# Designing a nanobody against a KEOPS complex Pcc1-like subunit

The target, a KEOPS complex Pcc1-like subunit from Haloferacaceae: MYLSHPVRRMRDDPLDDEVAELRVEPADDDARAALETRVESLGGSLERELRFGGVVVSLAESAVTDLCELDGIERIETVDTLGY

The starting nanobody: QVQLVESVGGLVQPGDSLRLSCAASGPKVPILTMAWFRQVPGKEREFVSHILGRSSTDYADSVEGRFTISRDSAKRTVYLQMNTLAPEDTAAYYCAASTRVLRLSRINENGFSWGQGTLVTVSS

Predicted starting complex, target first:
């Protein structure tokens, strides 16, 4: 699993009351379904679907470590929010 | 249970500014969404602004450019700076908070804790 540097910081040293917006790339449809279920259970939101199977999710920085424990996730990185 | 207390509103003239605040008390659980809504009597409560985390903000079209939402995480307080007020801004203003990420501009009452509301009147 690839984690961008900001995601590794969130996993290891999260800020309280802060929200992460993340691009996540599941390996297959089963991993995607597990991801969406876990994000919901963590109090997060599925923001949008990306081309080629990626998704954008938002959740507490303190929940990023739980997200990193999922099977079948290939990549987690921060989304650039400039321009929105 | 998070409890929310809004500042006192007021009666102001068109073109004036007013700042509202809302402090959260109770359990020190992380608050991920803080928001302002308003309601004119006889109408549905409408979204005004929200802030996700510490700095991700959004506004209703009717207030964008005039209103600014901000928060102080240490004080567990959200603010609404209202500039260039007009009679159409007359309403009861409600603060809201959630431990979930709620990114909807048409948020129903599910998932929020609500303040009691404070009246802002802009004279005509």
């Amino acid at each position: 699993m690839y984690l961008s540097h900001p995601v590794r910081r969130m996993r290891d040293d999260p800020l309280d009351d802060e929200v992460a917006e993340l691009r996540v790339e599941p390996a297959d449809d089963d991993a995607r379904a597990a991801l969406e279920t876990r994000v919901e259970s963590l109090g997060g939101s599925l923001e949008r679907e990306l081309r080629f199977g990626g998704v954008v999710v938002s959740l507490a920085e303190s929940a990023v470590t739980d997200l990193c424990e999922l099977d079948g996730i290939e990549r987690i990185e921060t989304v650039d929010t400039l321009g929105y | 249970q998070v409890q929310l207390v809004e500042s006192v509103g007021g009666l102001v003239q068109p073109g004036d500014s007013l700042r509202l605040s809302c402090a959260a008390s109770g359990p020190k659980v992380p608050i991920l969404t803080m928001a302002w809504f308003r309601q004119v009597p006889g109408k549905e409560r409408e979204f005004v602004s929200h802030i996700l985390g510490r700095s991700s903000t959004d506004y209703a079209d009717s207030v964008e450019g005039r209103f600014t939402i901000s928060r102080d995480s240490a004080k567990r307080t959200v603010y609404l700076q209202m500039n260039t007020l007009a009679p159409e801004d007359t309403a009861a203003y409600y603060c809201a908070a959630s431990t979930r990420v709620l990114r909807l501009s048409r948020i129903n009452e599910n998932g929020f804790s609500w303040g009691q509301g404070t009246l802002v009147t802009v004279s005509s």

Nothing here has been assayed; all structures and effects on binding are model predictions. Residues are numbered sequentially along each chain, not by an antibody scheme.

The target site is acidic. Asp16, Asp17 and Glu18 lie in a loop, Glu40 in a helix, and Glu21 and Glu47 on strands. Among them is an uncharged patch of Val19, Gly43, Gly44, Ser45, Ser58 and Ala60. The nanobody starts with CDR1 and CDR2 against the acidic loop and CDR3 across the patch. Each mutant is built on the best design so far, called the current lead, and compared with it.

Mutant 1. Leucine 52 to glutamate in CDR2, with arginine 100 to lysine and arginine 103 to tryptophan in CDR3, is strongly disfavored by the calculation. In the current lead, Arg100 and Arg103 form salt bridges with target Glu40 and Glu47 respectively, and Leu52 grazes target Val19. The mutant has no reliable pose. Removing a positive charge and adding a negative one plausibly suits an acidic site poorly, but no single edit can be blamed.

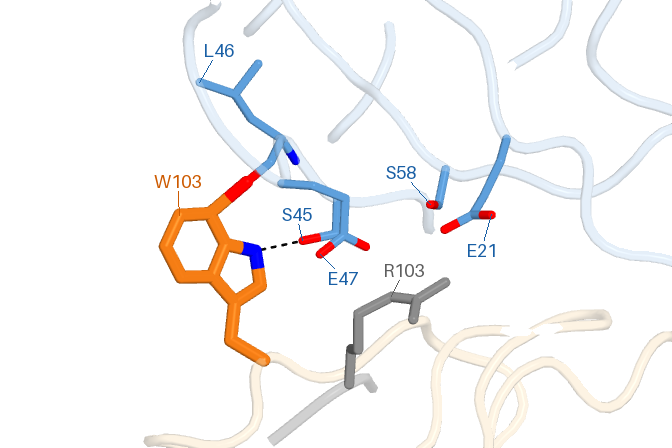
Arginine 103 to tryptophan near target Glu21, Glu47 and Ser58, with the old side chain gray, the new one orange and target residues blue. Dashes in these pictures mark polar contacts in a single prediction; the text counts only contacts that most of the models share.

Mutant 2. With proline 30 to phenylalanine in CDR1 and valine 101 to phenylalanine in CDR3, predicted binding is greatly reduced. Pro30 only brushes target Asp17, whereas Val101 nestles against target Val19, Gly44, Ser45 and Ser58, its backbone hydrogen bonded to that of Gly43. A ring may be too large there, though the mutant cannot be placed with confidence.

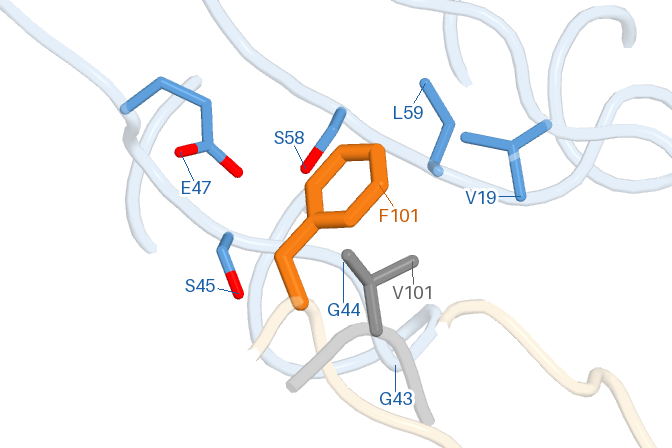
Valine 101 to phenylalanine among target Val19, Gly43, Gly44, Ser45 and Ser58.

Mutant 3. Arginine 106 to tyrosine in CDR3 leaves predicted binding essentially unchanged. Neither side chain keeps a lasting contact with the target in this design, and the edit is not kept.

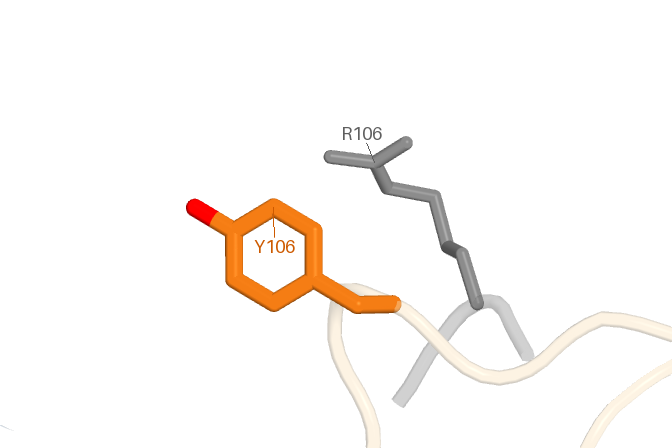
Arginine 106 to tyrosine, with the old binder overlaid on the new pose and no target residue near enough to draw.

Mutant 4. Arginine 100 to glycine is predicted to weaken binding. The arginine pairs with target Glu40, hydrogen bonds to its backbone and rests on Gly43. Glycine hardly reaches Gly43, and binder Val101 loses its packing against target Gly44. The side chain may therefore help seat the neighboring stretch of CDR3.

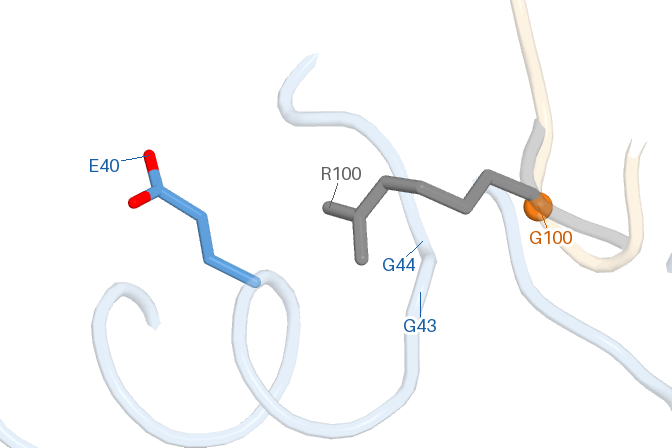
Arginine 100 to glycine beside target Glu40, Gly43 and Gly44.

Mutant 5. Leucine 32 to proline in CDR1, combined with valine 101 to phenylalanine, underperforms badly in silico. Leu32 normally lies against target Asp17, Val19 and Ala60, so both edits disturb the packing around Val19, and no dependable pose emerges. Phenylalanine 101, shared with mutant 2, is a suspect, but proline could also distort CDR1.

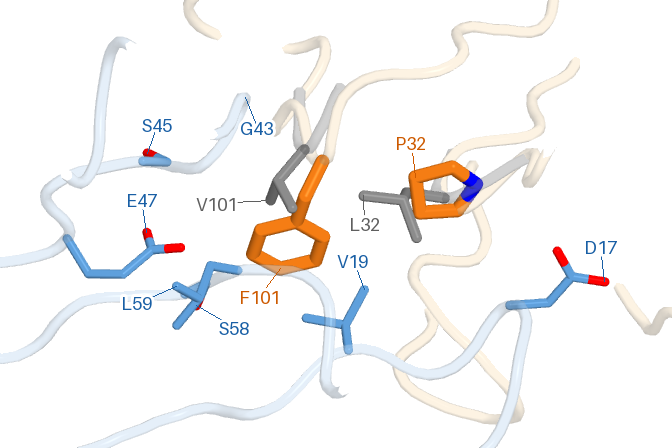
Valine 101 to phenylalanine and leucine 32 to proline, overlaid on the earlier pose near target Asp17, Val19 and Ser58.

Mutant 6. The calculation disfavors arginine 54 to glutamine in CDR2 together with arginine 100 to tyrosine. Gln54 keeps the contacts with target Glu18, but its hydrogen bond shifts from the backbone of Asp16 to that of Asp17. Tyr100 rests on target Gly43 without bonding to Glu40. Losing two positive charges may weaken attraction to the site.

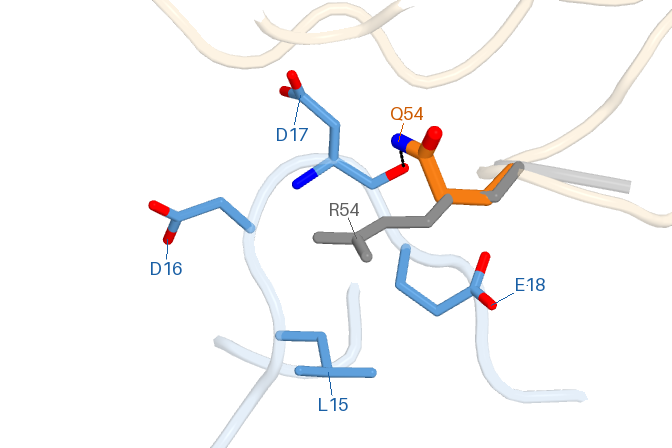
Arginine 54 to glutamine beside target Leu15, Asp16, Asp17 and Glu18.

Mutant 7. Proline 30 to aspartate outperforms the current lead in silico. Where proline made only glancing contact, Asp30 packs against target Asp17 and hydrogen bonds to its backbone and to Ser62. Binder framework residues Arg71 and Ser73 also engage Asp17, while binder Leu32 lets go of it. These gains apparently outweigh the like charges of target Asp16 and Asp17 nearby. This mutant becomes the current lead.

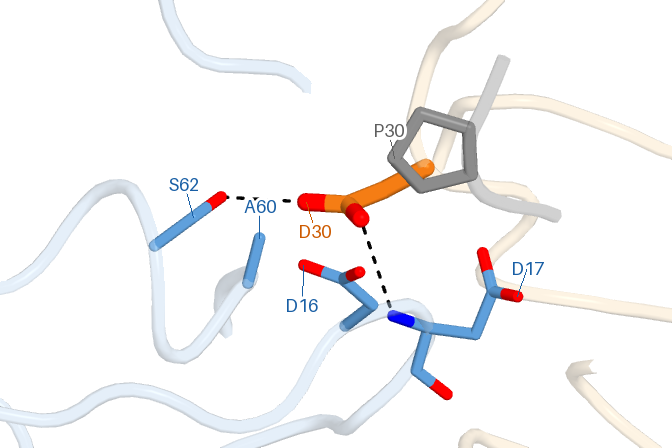
Proline 30 to aspartate near target Asp16, Asp17, Ala60 and Ser62.

Mutant 8. Arginine 103 to tyrosine sharply reduces predicted binding. In the current lead, Arg103 lies along target Glu47, forms a salt bridge with it and hydrogen bonds to Ser58. This edit alone leaves no reliable pose, suggesting that a long, positively charged side chain matters here.

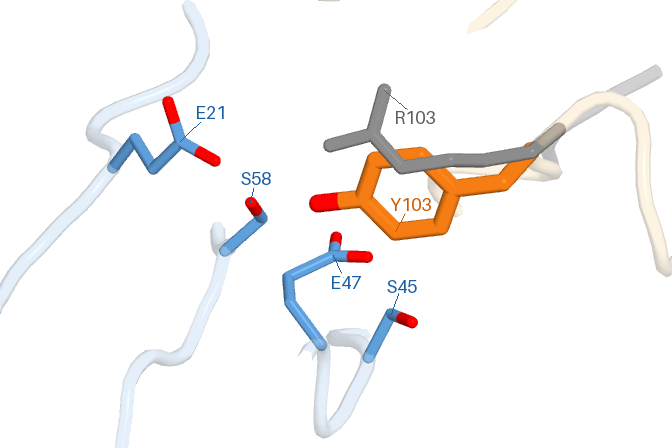
Arginine 103 to tyrosine, overlaid on the earlier pose near target Glu21, Ser45, Glu47 and Ser58.

Mutant 9. Threonine 99 to isoleucine in CDR3 is neither favored nor disfavored by the calculation. Threonine merely skims target Gly43 and isoleucine finds no stable partner, so little changes at the interface. Threonine stays.

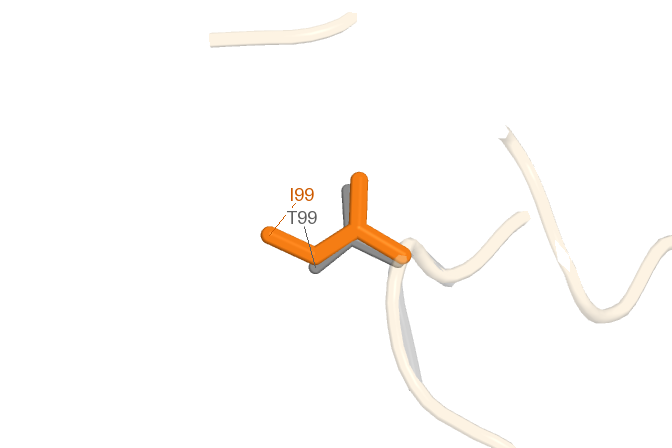
Threonine 99 to isoleucine, with no target residue near enough to draw.

Mutant 10. Aspartate 30 to proline with valine 101 to isoleucine is predicted to weaken binding greatly. The reversion removes the hydrogen bonds of Asp30 and the framework contacts with target Asp17. Ile101 keeps the backbone bond to target Gly43 but trades packing against Gly44 for Leu59. Undoing the earlier gain probably explains some of the loss; isoleucine's share is unresolved.

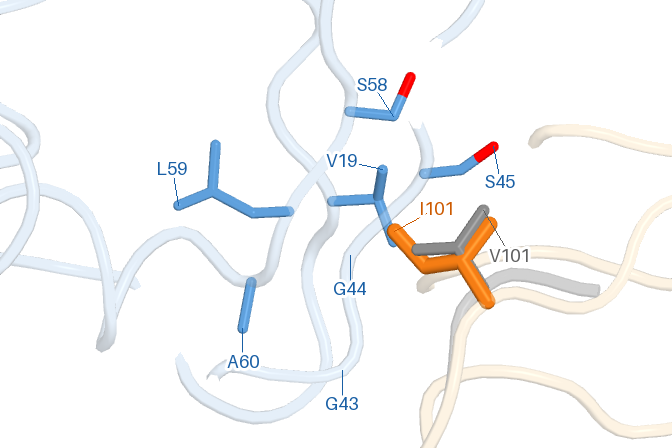
Valine 101 to isoleucine among target Val19, Gly43, Gly44, Ser58 and Leu59.

Mutant 11. After leucine 102 to glutamine and arginine 106 to tyrosine, both in CDR3, predicted binding is about the same. Residue 102 has no persistent target contact in either form, and only a faint touch between Arg106 and target Ser45 disappears. The current lead stands.

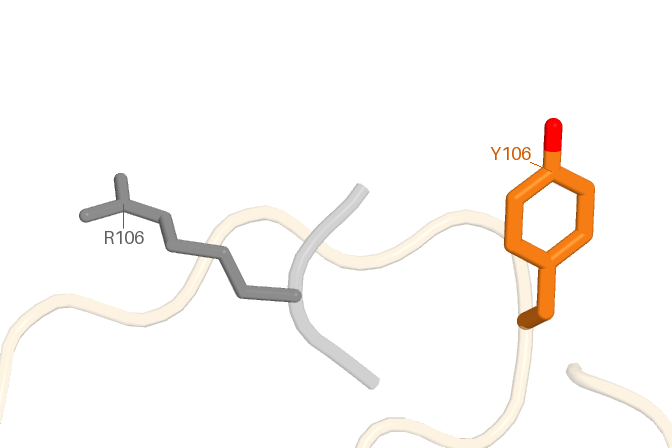
Arginine 106 to tyrosine, with the old binder overlaid on the new pose and no target residue in drawing range.

Mutant 12. Aspartate 30 to serine plus arginine 100 to lysine underperforms by a wide margin in silico. Ser30 scarcely meets target Asp17, and the framework contacts there vanish. Lys100 stays on target Gly43 but, despite its charge, forms no salt bridge with Glu40. Two parts of the interface lose polar contacts at once.

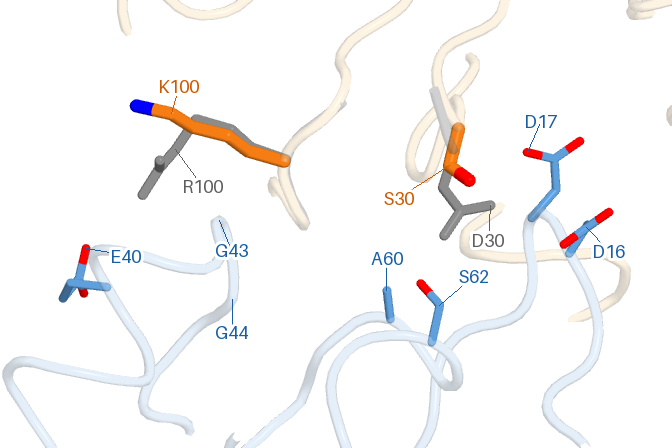
Aspartate 30 to serine and arginine 100 to lysine, with target Asp17, Glu40, Gly43 and Ser62.

Mutant 13. Aspartate 30 to lysine with arginine 100 to leucine is heavily disfavored by the calculation. Binder Lys30 and Arg54 gain salt bridges to target Asp16 and Asp17 respectively. However, the hydrogen bonds of Asp30 go, as do those from binder Ile31 to target Asp17 and from Arg54 to target Asp16. Leu100 cannot bond to target Glu40, and binder Val101 leaves target Ser45. New charge pairs seem not to repay these losses.

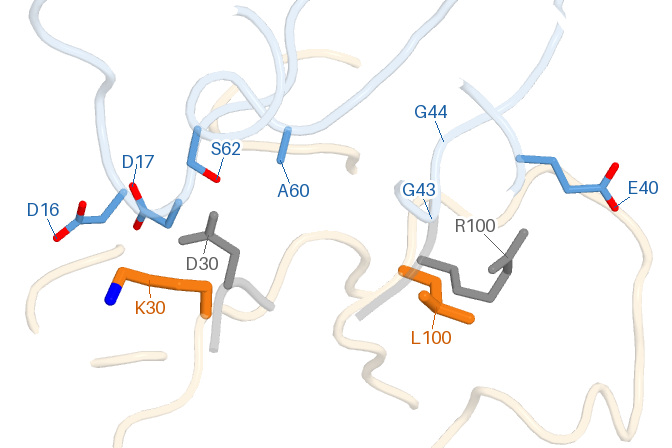
Aspartate 30 to lysine and arginine 100 to leucine, with target Asp16, Asp17, Glu40 and Gly43.

Mutant 14. Arginine 100 to histidine performs on a par with the current lead in silico. Histidine loses the bonds to target Glu40 but still lies against Gly43. Set beside the glycine result, this suggests that packing here may matter more than the salt bridge. Arginine is retained.

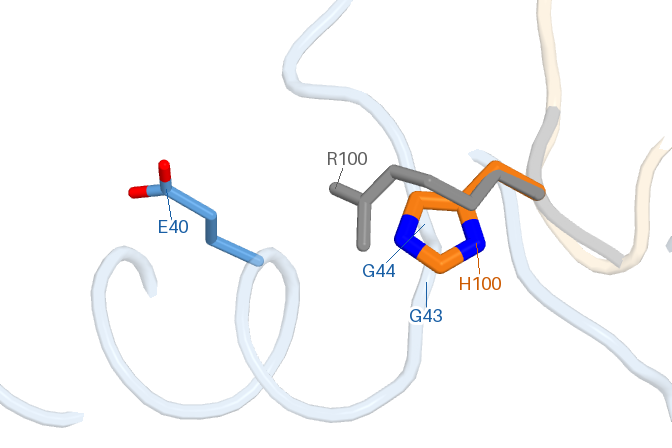
Arginine 100 to histidine beside target Glu40, Gly43 and Gly44.

Mutant 15. With glycine 53 to leucine in CDR2 and arginine 106 to leucine, predicted binding falls steeply. Gly53 sits just within reach of target Asp17, Glu18 and Val19, and the mutant has no trustworthy pose. Crowding at position 53 is a plausible cause, since position 106 tolerates tyrosine, but neither leucine is tried alone.

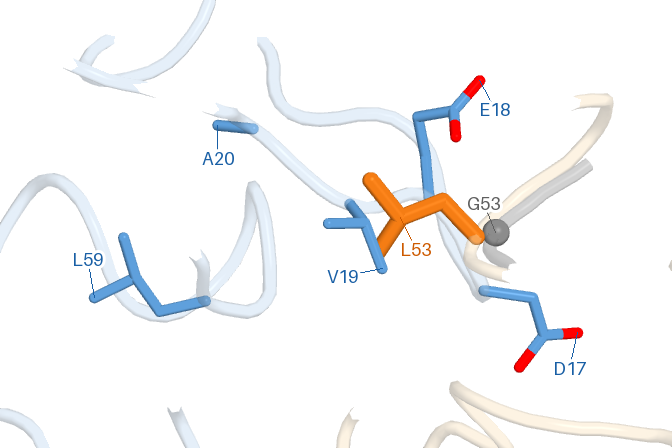
Glycine 53 to leucine, overlaid on the earlier pose near target Asp17, Glu18 and Val19.

Mutant 16. Leucine 102 to glutamine, leucine 104 to arginine and arginine 106 to tyrosine are together predicted to strengthen binding. Tyr106 now leans on target Ser45 and hydrogen bonds to Ser45 and Glu47. The only difference from mutant 11 is Arg104, which, like Gln102, holds no lasting target contact. It may reposition CDR3 or restore the positive charge lost at position 106. All three edits pass into the current lead.

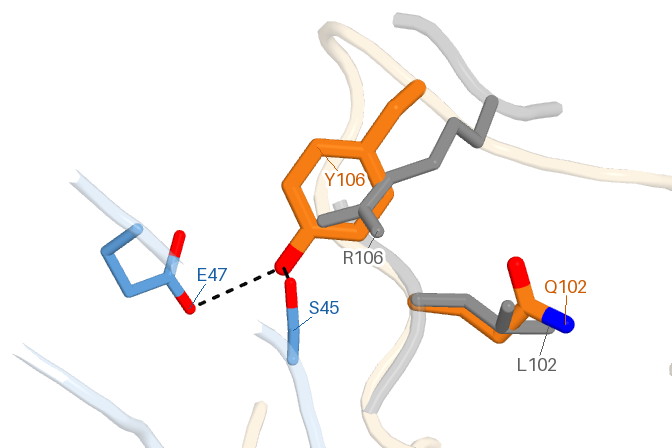
Arginine 106 to tyrosine and leucine 102 to glutamine, with target Ser45 and Glu47.

Mutant 17. Isoleucine 107 to leucine with glycine 111 to asparagine, both in CDR3, is favored by the calculation. Neither position steadily touches the target before or after, so the contacts do not explain the gain. Both edits are kept.

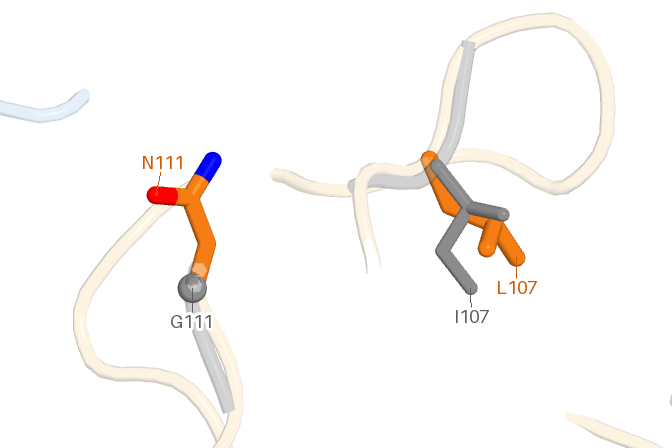
Isoleucine 107 to leucine and glycine 111 to asparagine, with no target residue near enough to draw.

The best design overall is mutant 17, which also carries the edits of mutants 7 and 16. It far outperforms the starting nanobody in silico, and its interface is predicted with confidence.

Its sequence: QVQLVESVGGLVQPGDSLRLSCAASGPKVDILTMAWFRQVPGKEREFVSHILGRSSTDYADSVEGRFTISRDSAKRTVYLQMNTLAPEDTAAYYCAASTRVQRRSYLNENNFSWGQGTLVTVSS

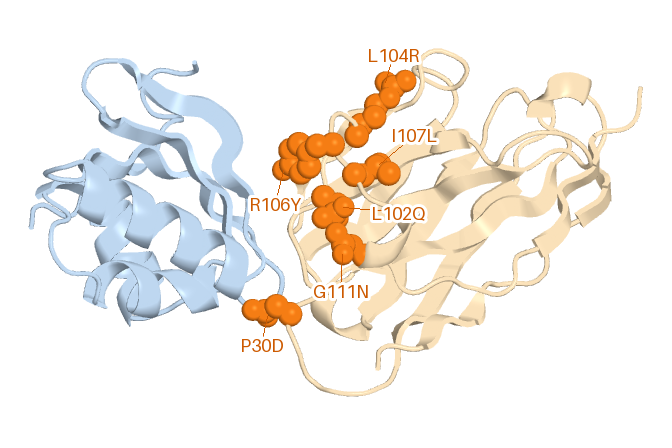
The final complex, with the target pale blue, the binder pale orange and side chains that differ from the start as orange spheres.

At the target's acidic loop, the predictions favor well-placed hydrogen bonds over simple charge matching. Binder Asp30 bonds to target Asp17 and Ser62, supported along the loop by binder Ile31, Arg54, Arg71 and Ser73. On the uncharged patch, they favor modest aliphatic side chains, with binder Leu32 and Val101 covering target Val19.

Elsewhere in CDR3, they favor arginine at 103, which pairs with target Glu21 and Glu47 in the final design, and arginine or histidine at 100 against target Gly43. Tyrosine at 106 reaches target Ser45 and Glu47 when accompanied by binder Gln102 and Arg104. The clearest choices to avoid are tyrosine at 103 and glycine at 100. Combined edits also argue, less directly, against replacing Asp30, adding bulk at 53 or 101, or placing proline at 32.